User: The target is TsaE, from Eubacteriales, a bacterial protein that helps make the tRNA modification threonylcarbamoyladenosine. The binder is a nanobody, and both chains are numbered sequentially.
Target sequence: MIEELPLIPIETKETHSPEETESLGAYVGETYPDTQVIALLGELGAGKTAFVRGLARQRQTVDQVSSPTYAIVNEYRGKRPICHFDMYRITDSDSLYDIGWEDYLSSGGLCVVEWSENILDALPEGTLFVRIEKTGEQSRRITLLKKEGEGC
Starting nanobody: QVQLQESGGGLVQAGGSLRLSCAASGGYESIVVMAWFRQAPGKAREFAAGINLLDGITDYEDSVKGRFTISRDNAKNTMYLQMNSLKPEDTAVYYCAARTVFSRGSLFSEYKMNYWGKGTQVTVSS

The predicted pose of the binder on its target:
């Protein structure tokens, strides 16, 4: 099992409201339309749900975005669907297999993953990492990262 | 690359307080863990306190729990160590350390730290 994954920042943005963070999510969805997996990094309350609302808006999904903290996966349906995962409780490969992770990866939709450090060895090539840091009450620093060695 | 600069060390009487700062430059957005290690005279360098910058989880060596508090200010790219109720045995050089490799779990092992500050002396007199 891979314990470490070197990441290289590719872009950093500042936002000053939840609405700006949502717009950045839409921007990322538009800019990286072929990405299979977006891995979200950030503490509770950092703005991950607002970011996912932006992704959902860009993809024109129909379900309301919410935290999947206890559900493990929320599906946001539409012609370009999003599956939004919280991997906090996924501690081994059997648990990951049981939730159908490979089937979601093959589905053609976007997988948005929280707690991706629990599934480092299951993240595909081209996974986009999005780090969200609280820098003030309404402000955030959002950094896009990729695995070291993945080309531009 | 990442550079770490400690400040806030000095001489203080037992029972007193100090606040250490560690300012990060040259790649703060890549740092996933920051920690304080300390080295008392004639002893090995040991973990004192750490923070996982991705989820905010902190950890402390048992001898400093309840007396030391680690915190951060992301806008200033700075980590702090508030040290209260200082004892003579807290006398040491305190080093700021950072880790930039994303990994499973919250690990504050010395050998996993990629970057180190030069250290700041804390001396607690009786």
């Amino acid at each position: 099992m891979i314990e470490e994954l070197p990441l290289i920042p590719i872009e950093t943005k500042e936002t000053h409201s939840p609405e700006e963070t949502e717009s950045l999510g839409a921007y990322v969805g538009e800019t990286y339309p072929d990405t299979q997996v977006i891995a979200l990094l950030g503490e509770l309350g950092a703005g991950k749900t607002a970011f996912v609302r932006g992704l959902a808006r860009q993809r024109q999904t129909v379900d309301q975005v919410s935290s999947p903290t206890y559900a493990i996966v929320n599906e946001y349906r539409g012609k370009r669907p999003i599956c939004h995962f919280d991997m906090y409780r996924i501690t081994d490969s059997d648990s990951l297999y049981d939730i159908g992770w490979e089937d979601y990866l093959s589905s053609g939709g976007l997988c948005v993953v929280e707690w991706s450090e629990n599934i480092l060895d299951a993240l595909p090539e081209g996974t986009l990492f999005v780090r969200i840091e609280k820098t003030g009450e309404q402000s955030r620093r959002i950094t896009l990262l990729k695995k070291e060695g993945e080309g531009c | 690359q990442v550079q770490l600069q400690e400040s806030g060390g000095g001489l203080v009487q037992a029972g007193g307080s100090l606040r250490l700062s560690c300012a990060a430059s040259g790649g703060y957005e890549s740092i996933v863990v920051m920690a304080w290690f300390r080295q008392a005279p004639g002893k090995a360098r040991e973990f004192a306190a750490g923070i996982n910058l991705l989820d905010g989880i902190t950890d402390y060596e048992d001898s400093v729990k309840g007396r030391f508090t680690i915190s951060r200010d992301n806008a200033k790219n700075t980590m702090y160590l508030q040290m209260n109720s200082l004892k003579p045995e807290d006398t040491a050089v305190y080093y700021c350390a950072a880790r930039t490799v994303f990994s499973r779990g919250s690990l504050f092992s010395e050998y996993k730290m990629n970057y180190w500050g030069k250290g700041t002396q804390v001396t607690v007199s009786s």
What does the site look like?

Reply: It is a mostly stranded surface with a greasy centre and a charged rim. The target's L5, L7, L41, L120 and F129 supply the grease. Around them lie acids (E3, E4, E43, E117, E133) and bases (R131, K134, R141). In the starting design, CDR3 covers the centre, with the binder's F102 resting on L5, L7, L41, L120 and F129. CDR1 lies near P9, R131 and R141, while CDR2 reaches L41, E43 and R131. All of this, and every effect we discuss, is computed: structures are predicted and then judged at the interface, with nothing measured.

User: The first step changes two loops at once, E29Y + L54P. E29 is in CDR1 and L54 in CDR2. What happens?

Reply: The pair is predicted to bind much more weakly, so the template stays as it is. Before the change, E29 touches the target's P9 and T143 and its backbone hydrogen-bonds to R131. L54 sits against L41 and R131, with a backbone pairing to E43. Neither new side chain can be placed reliably in the model. Proline lacks the backbone N-H that other residues offer, which may cost some pairing at 54, but the two replacements can't be separated.

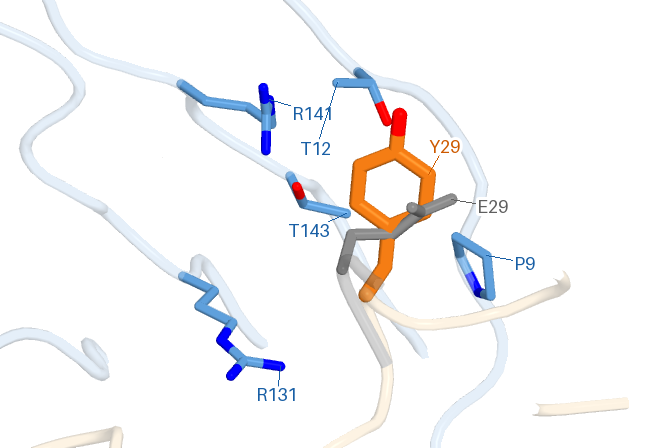
E29Y in CDR1 (old side chain gray, new one orange), with the target's P9, T12, R131, R141 and T143 in blue. The close-ups each come from a single predicted structure, whose polar contacts are dashed; only those that persist from model to model count as bonds in the text.

User: Next is L53W, a larger aromatic in CDR2. How does it do?

Reply: L53W is predicted to impair binding, and the template is unchanged. L53 makes only slight contact with the target's R131, so there is little here to build on. The tryptophan has no dependable modelled position; its bulk may simply be hard to fit, though the contacts don't settle it.

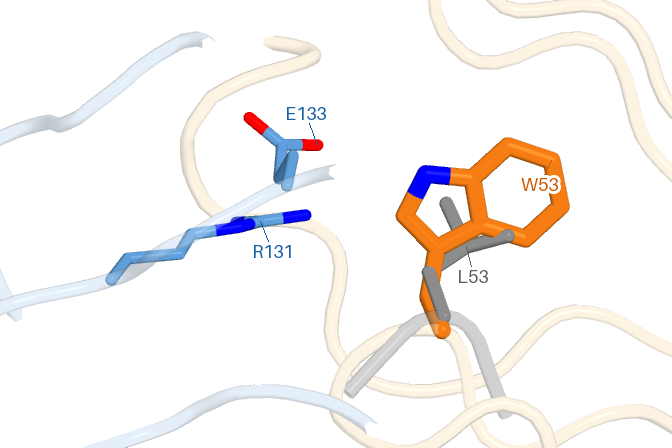
L53W in CDR2, with the target's R131 and E133.

User: Now two CDR3 replacements together, R99N + F102L. R99 has no steady contact, but F102 sits at the greasy centre. What is the result?

Reply: Together they are predicted to improve binding, and both enter the template. L102 keeps the backbone pairing with the target's L5 and still covers L5, L7, L120 and F129. It gives up L41 and meets E117 instead. Elsewhere, Y28 loses its contact with R141, and D55 is no longer listed close to the like-charged E117. A smaller greasy side chain may suit this patch, but N99 arrived at the same time, so the gain can't be assigned to either.

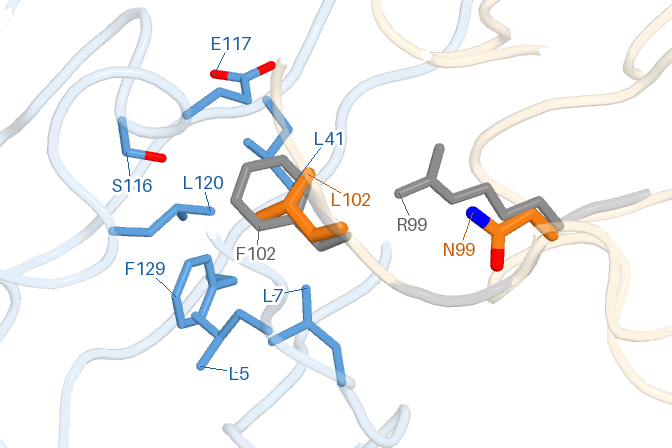
R99N and F102L in CDR3, with the target's L5, L7, L41, S116, E117, L120 and F129.

User: S103, also in CDR3, rests on the target's E4. What does S103R do?

Reply: It is predicted to be tolerated, with no real change, so the template keeps serine. R103 still lies against E4, and Y28 regains its contact with R141. An arginine beside an acid sounds attractive, yet no salt bridge appears in this model, which may be why little is gained.

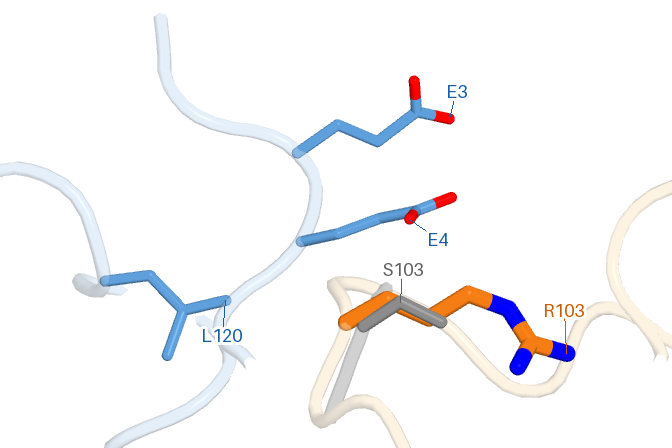
S103R in CDR3, with the target's E3, E4 and L120.

User: The next step pairs I31E in CDR1 with L54M in CDR2. Does the template change?

Reply: No, the pair is predicted to be severely damaging. I31 offers a backbone hydrogen bond to the target's R131, and L54 packs against L41 and R131 while pairing with E43. After the change, neither residue has a trustworthy modelled position. The contacts don't show which replacement does the harm, or whether both do.

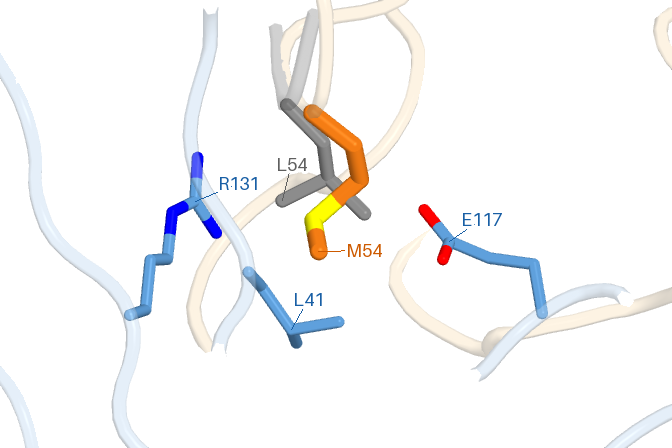
L54M in CDR2, laid onto the earlier design's pose, with the target's L41, E117 and R131.

User: Back to the centre of CDR3: L102T, on its own. What does the smaller, more polar side chain do?

Reply: It is predicted to weaken binding greatly, and leucine stays. L102 covers the target's L5, L7, E117, L120 and F129, whereas T102 can't be placed with confidence. Threonine has less greasy surface to offer, which probably suits this patch poorly.

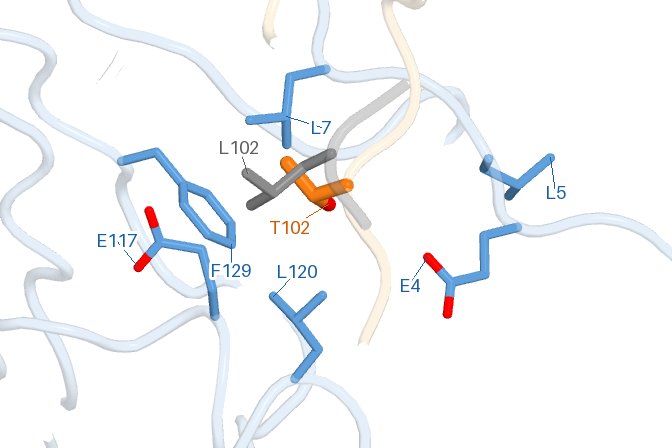
L102T in CDR3, with the target's E4, L5, L7, E117, L120 and F129.

User: Position 29 comes up again, this time alone: E29L in CDR1. How does that compare?

Reply: E29L is predicted to be advantageous, and it joins the template. The backbone hydrogen bond to the target's R131 survives. The side chain stays on P9, swaps T143 for T12 and R141, and the neighbouring S30 now hydrogen-bonds to the backbone of L7. An uncharged, greasy side chain is probably a better match for P9 than an acid.

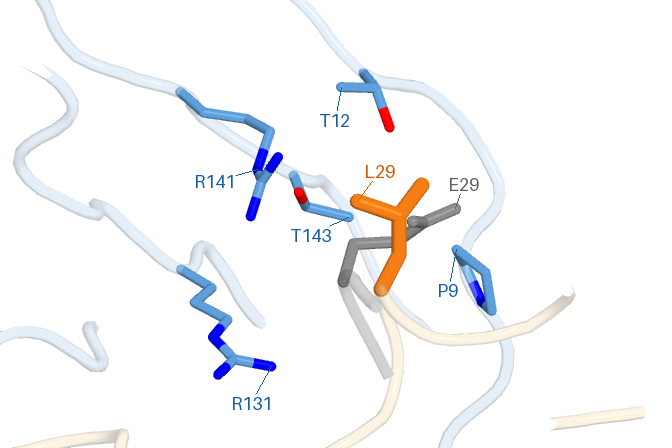
E29L in CDR1, with the target's P9, T12, R131, R141 and T143.

User: In CDR2, D55 now lies against the target's W115, with E117 nearby. What does D55Y do?

Reply: The replacement is predicted to bind more tightly, so Y55 is carried forward. Tyrosine keeps W115, adds contacts with G42 and E117, and forms a hydrogen bond to E117. The likely reason is that an aromatic ring suits W115, while a neutral hydroxyl suits E117 better than another acid would.

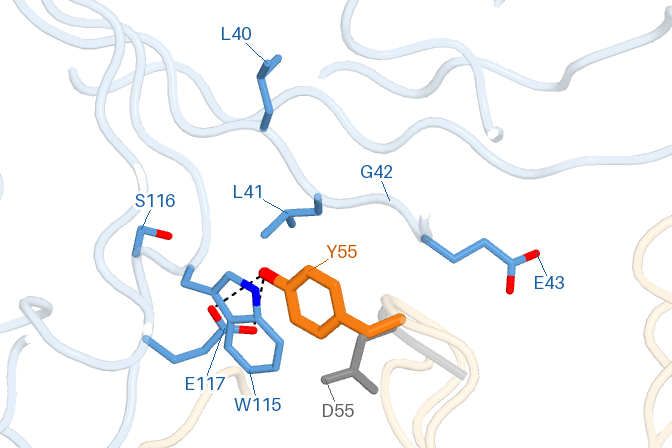
D55Y in CDR2, with the target's L40, L41, G42, E43, W115, S116 and E117.

User: Y55F tests that hydroxyl directly, since it keeps the ring. What follows?

Reply: A large predicted loss of binding, so tyrosine remains in the template. F55 still touches the target's W115 and E117, but the contact with G42 and the hydrogen bond to E117 are gone. The ring alone seems not to be enough beside this acid.

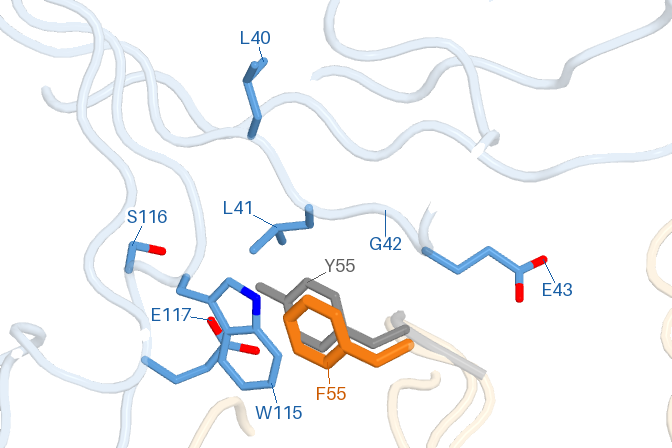
Y55F in CDR2, with the target's L40, L41, G42, E43, W115, S116 and E117.

User: S30G removes the CDR1 side chain that bonds to the backbone of L7. What is its effect?

Reply: S30G is predicted to be damaging, and the template holds. Glycine has no side chain to make that hydrogen bond, and only faint contact with the target's P9 and R131 remains. Losing the bond plausibly explains the result.

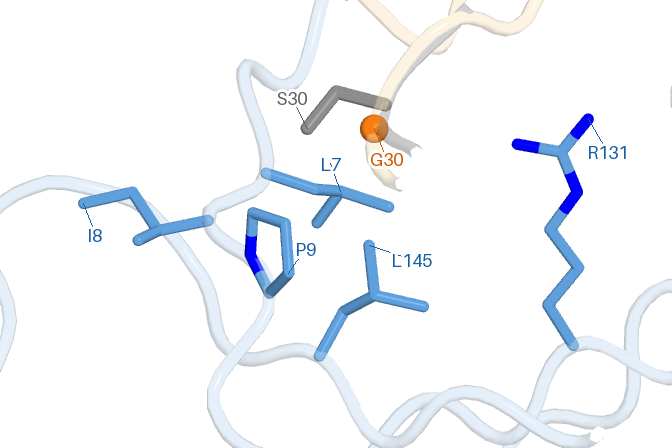
S30G in CDR1, with the target's L7, I8, P9, R131 and L145.

User: I31L is a gentle swap, one greasy residue for another of the same size. Does CDR1 accept it?

Reply: Not well: binding is predicted to be weaker, and isoleucine stays. L31 keeps the backbone hydrogen bond to the target's R131, so its own contact looks unchanged. The neighbouring S30, however, loses its bond to the backbone of L7. That may be the cost, passed on through a small shift in the loop.

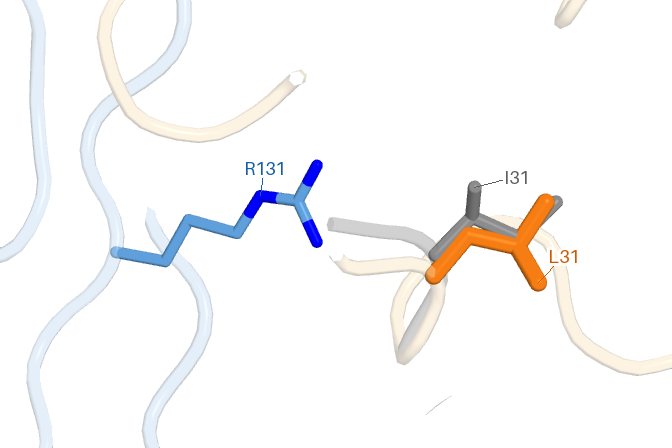
I31L in CDR1, with the target's R131.

User: T100 in CDR3 makes only faint contact with the target's L7. What does T100N bring?

Reply: New contacts, but about the same predicted binding, so the template doesn't change. N100 pairs with L7 backbone to backbone, and its side chain also bonds to that residue's backbone. L29 reaches T12, L102 reaches L41, and K112 forms a salt bridge with E4. The contacts don't explain why all this adds nothing overall.

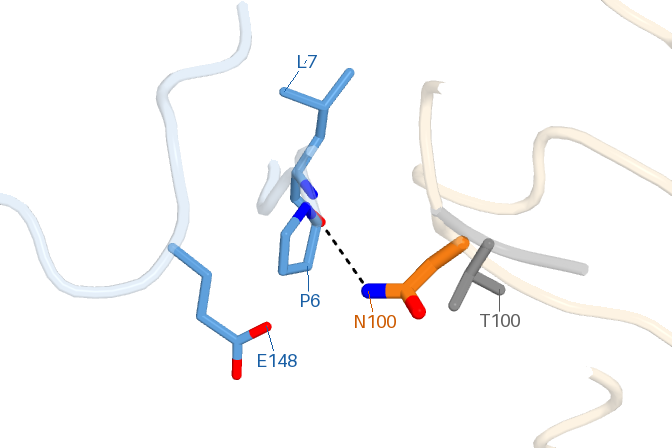
T100N in CDR3, with the target's P6, L7 and E148.

User: Y55G takes away the whole CDR2 side chain. How much does that matter?

Reply: A great deal: Y55G is predicted to impair binding severely, and Y55 stays. G55 has only weak contact with the target's G42 and E43, having lost W115 and E117. L54 also loses its contact with R131, although N74 gains one with E133. Without a ring or a hydroxyl, glycine can't replace what tyrosine offers here.

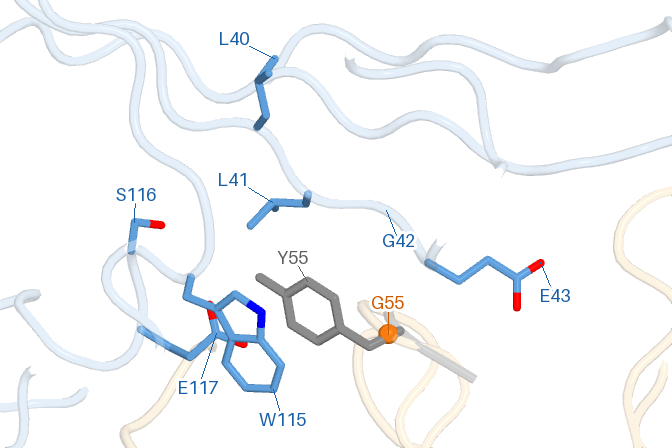
Y55G in CDR2, with the target's L40, L41, G42, E43, W115, S116 and E117.

User: T100N + S103R combines two replacements already seen separately. Do they add up?

Reply: The combination is predicted to be tolerated, no more, and the template is kept. N100 again bonds to the target's L7, and R103 now forms a salt bridge with E4, as does K112. Meanwhile S30 loses its bond to the backbone of L7. That loss may offset the gains.

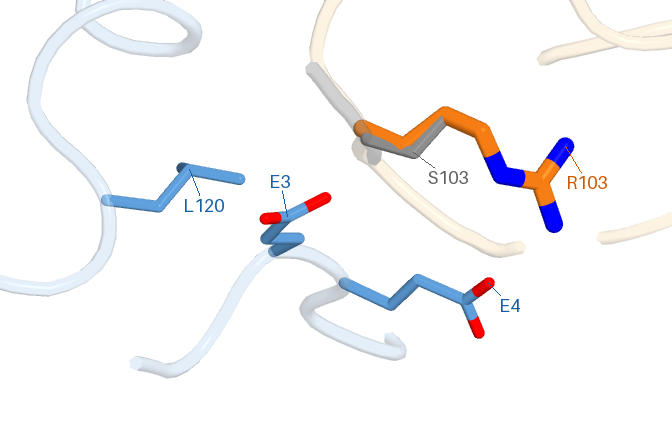
S103R from the T100N + S103R pair, with the target's E3, E4 and L120.

User: Another CDR3 pair is L102E + R104I. R104 bonds to the backbone of T91 and pairs with E3. What does the pair do?

Reply: It is predicted to bind far more weakly, so both original residues stay. Neither new side chain has a reliable modelled position. An acid at 102 would face greasy residues and the target's E117, a poor match in both polarity and charge. R104I may contribute too, and this step can't divide the blame.

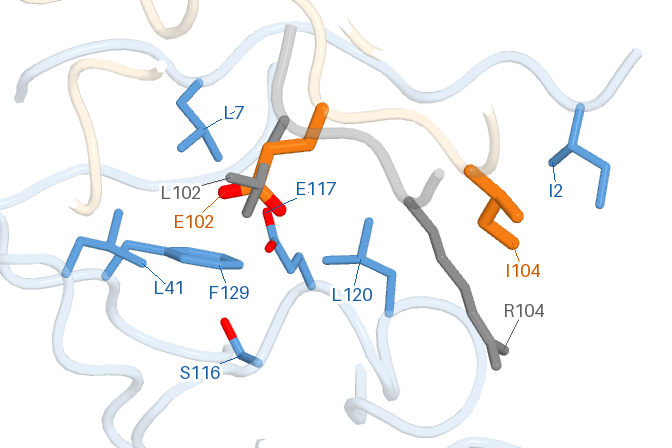
L102E and R104I in CDR3, with the target's I2, L7, L41, S116, E117, L120 and F129.

User: And Y28F + S103R, across CDR1 and CDR3?

Reply: Binding is predicted to be essentially unchanged, and the template stands. F28 touches the target's R141 as lightly as Y28 does, so the hydroxyl seems to matter little there. R103 again forms a salt bridge with E4, without visible benefit.

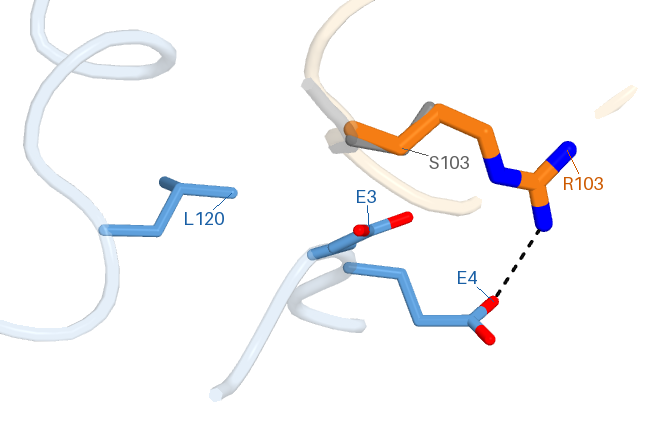
S103R from the Y28F + S103R pair, with the target's E3, E4 and L120.

User: Which design comes out best overall?

Reply: The template as it stood after D55Y. It carries E29L, D55Y, R99N and F102L, and is predicted to bind much more tightly than the starting design, although confidence in its modelled interface is only moderate.
Final nanobody: QVQLQESGGGLVQAGGSLRLSCAASGGYLSIVVMAWFRQAPGKAREFAAGINLLYGITDYEDSVKGRFTISRDNAKNTMYLQMNSLKPEDTAVYYCAANTVLSRGSLFSEYKMNYWGKGTQVTVSS

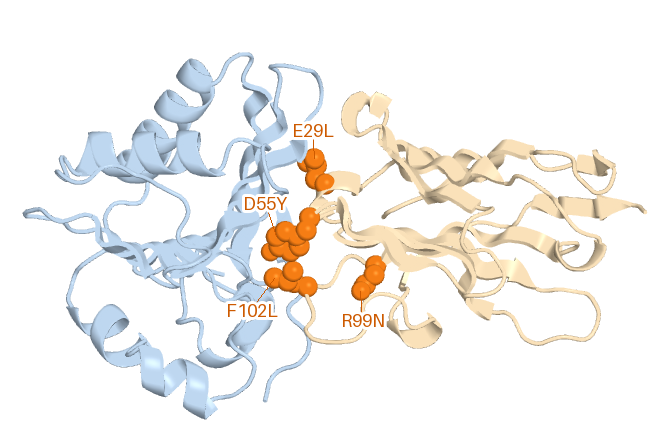
The whole final complex, with the target in pale blue, the binder in pale orange and the side chains that differ from the start as orange spheres.

User: So what does this target want from a binder?

Reply: The predictions favor a greasy, mid-sized side chain at 102, over the target's L5, L7, L120 and F129. Leucine clearly beats threonine there; its edge over phenylalanine is less certain, because N99 came with it. Position 55 wants both a ring for W115 and a hydroxyl for E117, since phenylalanine and glycine each fall far short of tyrosine.

In CDR1, leucine at 29 suits P9 better than glutamate, serine at 30 is worth keeping for its bond to L7, and isoleucine at 31 is preferred to leucine. In CDR2, L53 is better left alone than made tryptophan. L54 is probably best kept as well, though it was changed only alongside other residues, and the same caution applies to R104.

Positions 100 and 103 are permissive: asparagine and arginine add contacts there, but no predicted gain. What to avoid is an acid near E117, polar side chains over the greasy centre, and the assumption that more contacts always mean tighter binding.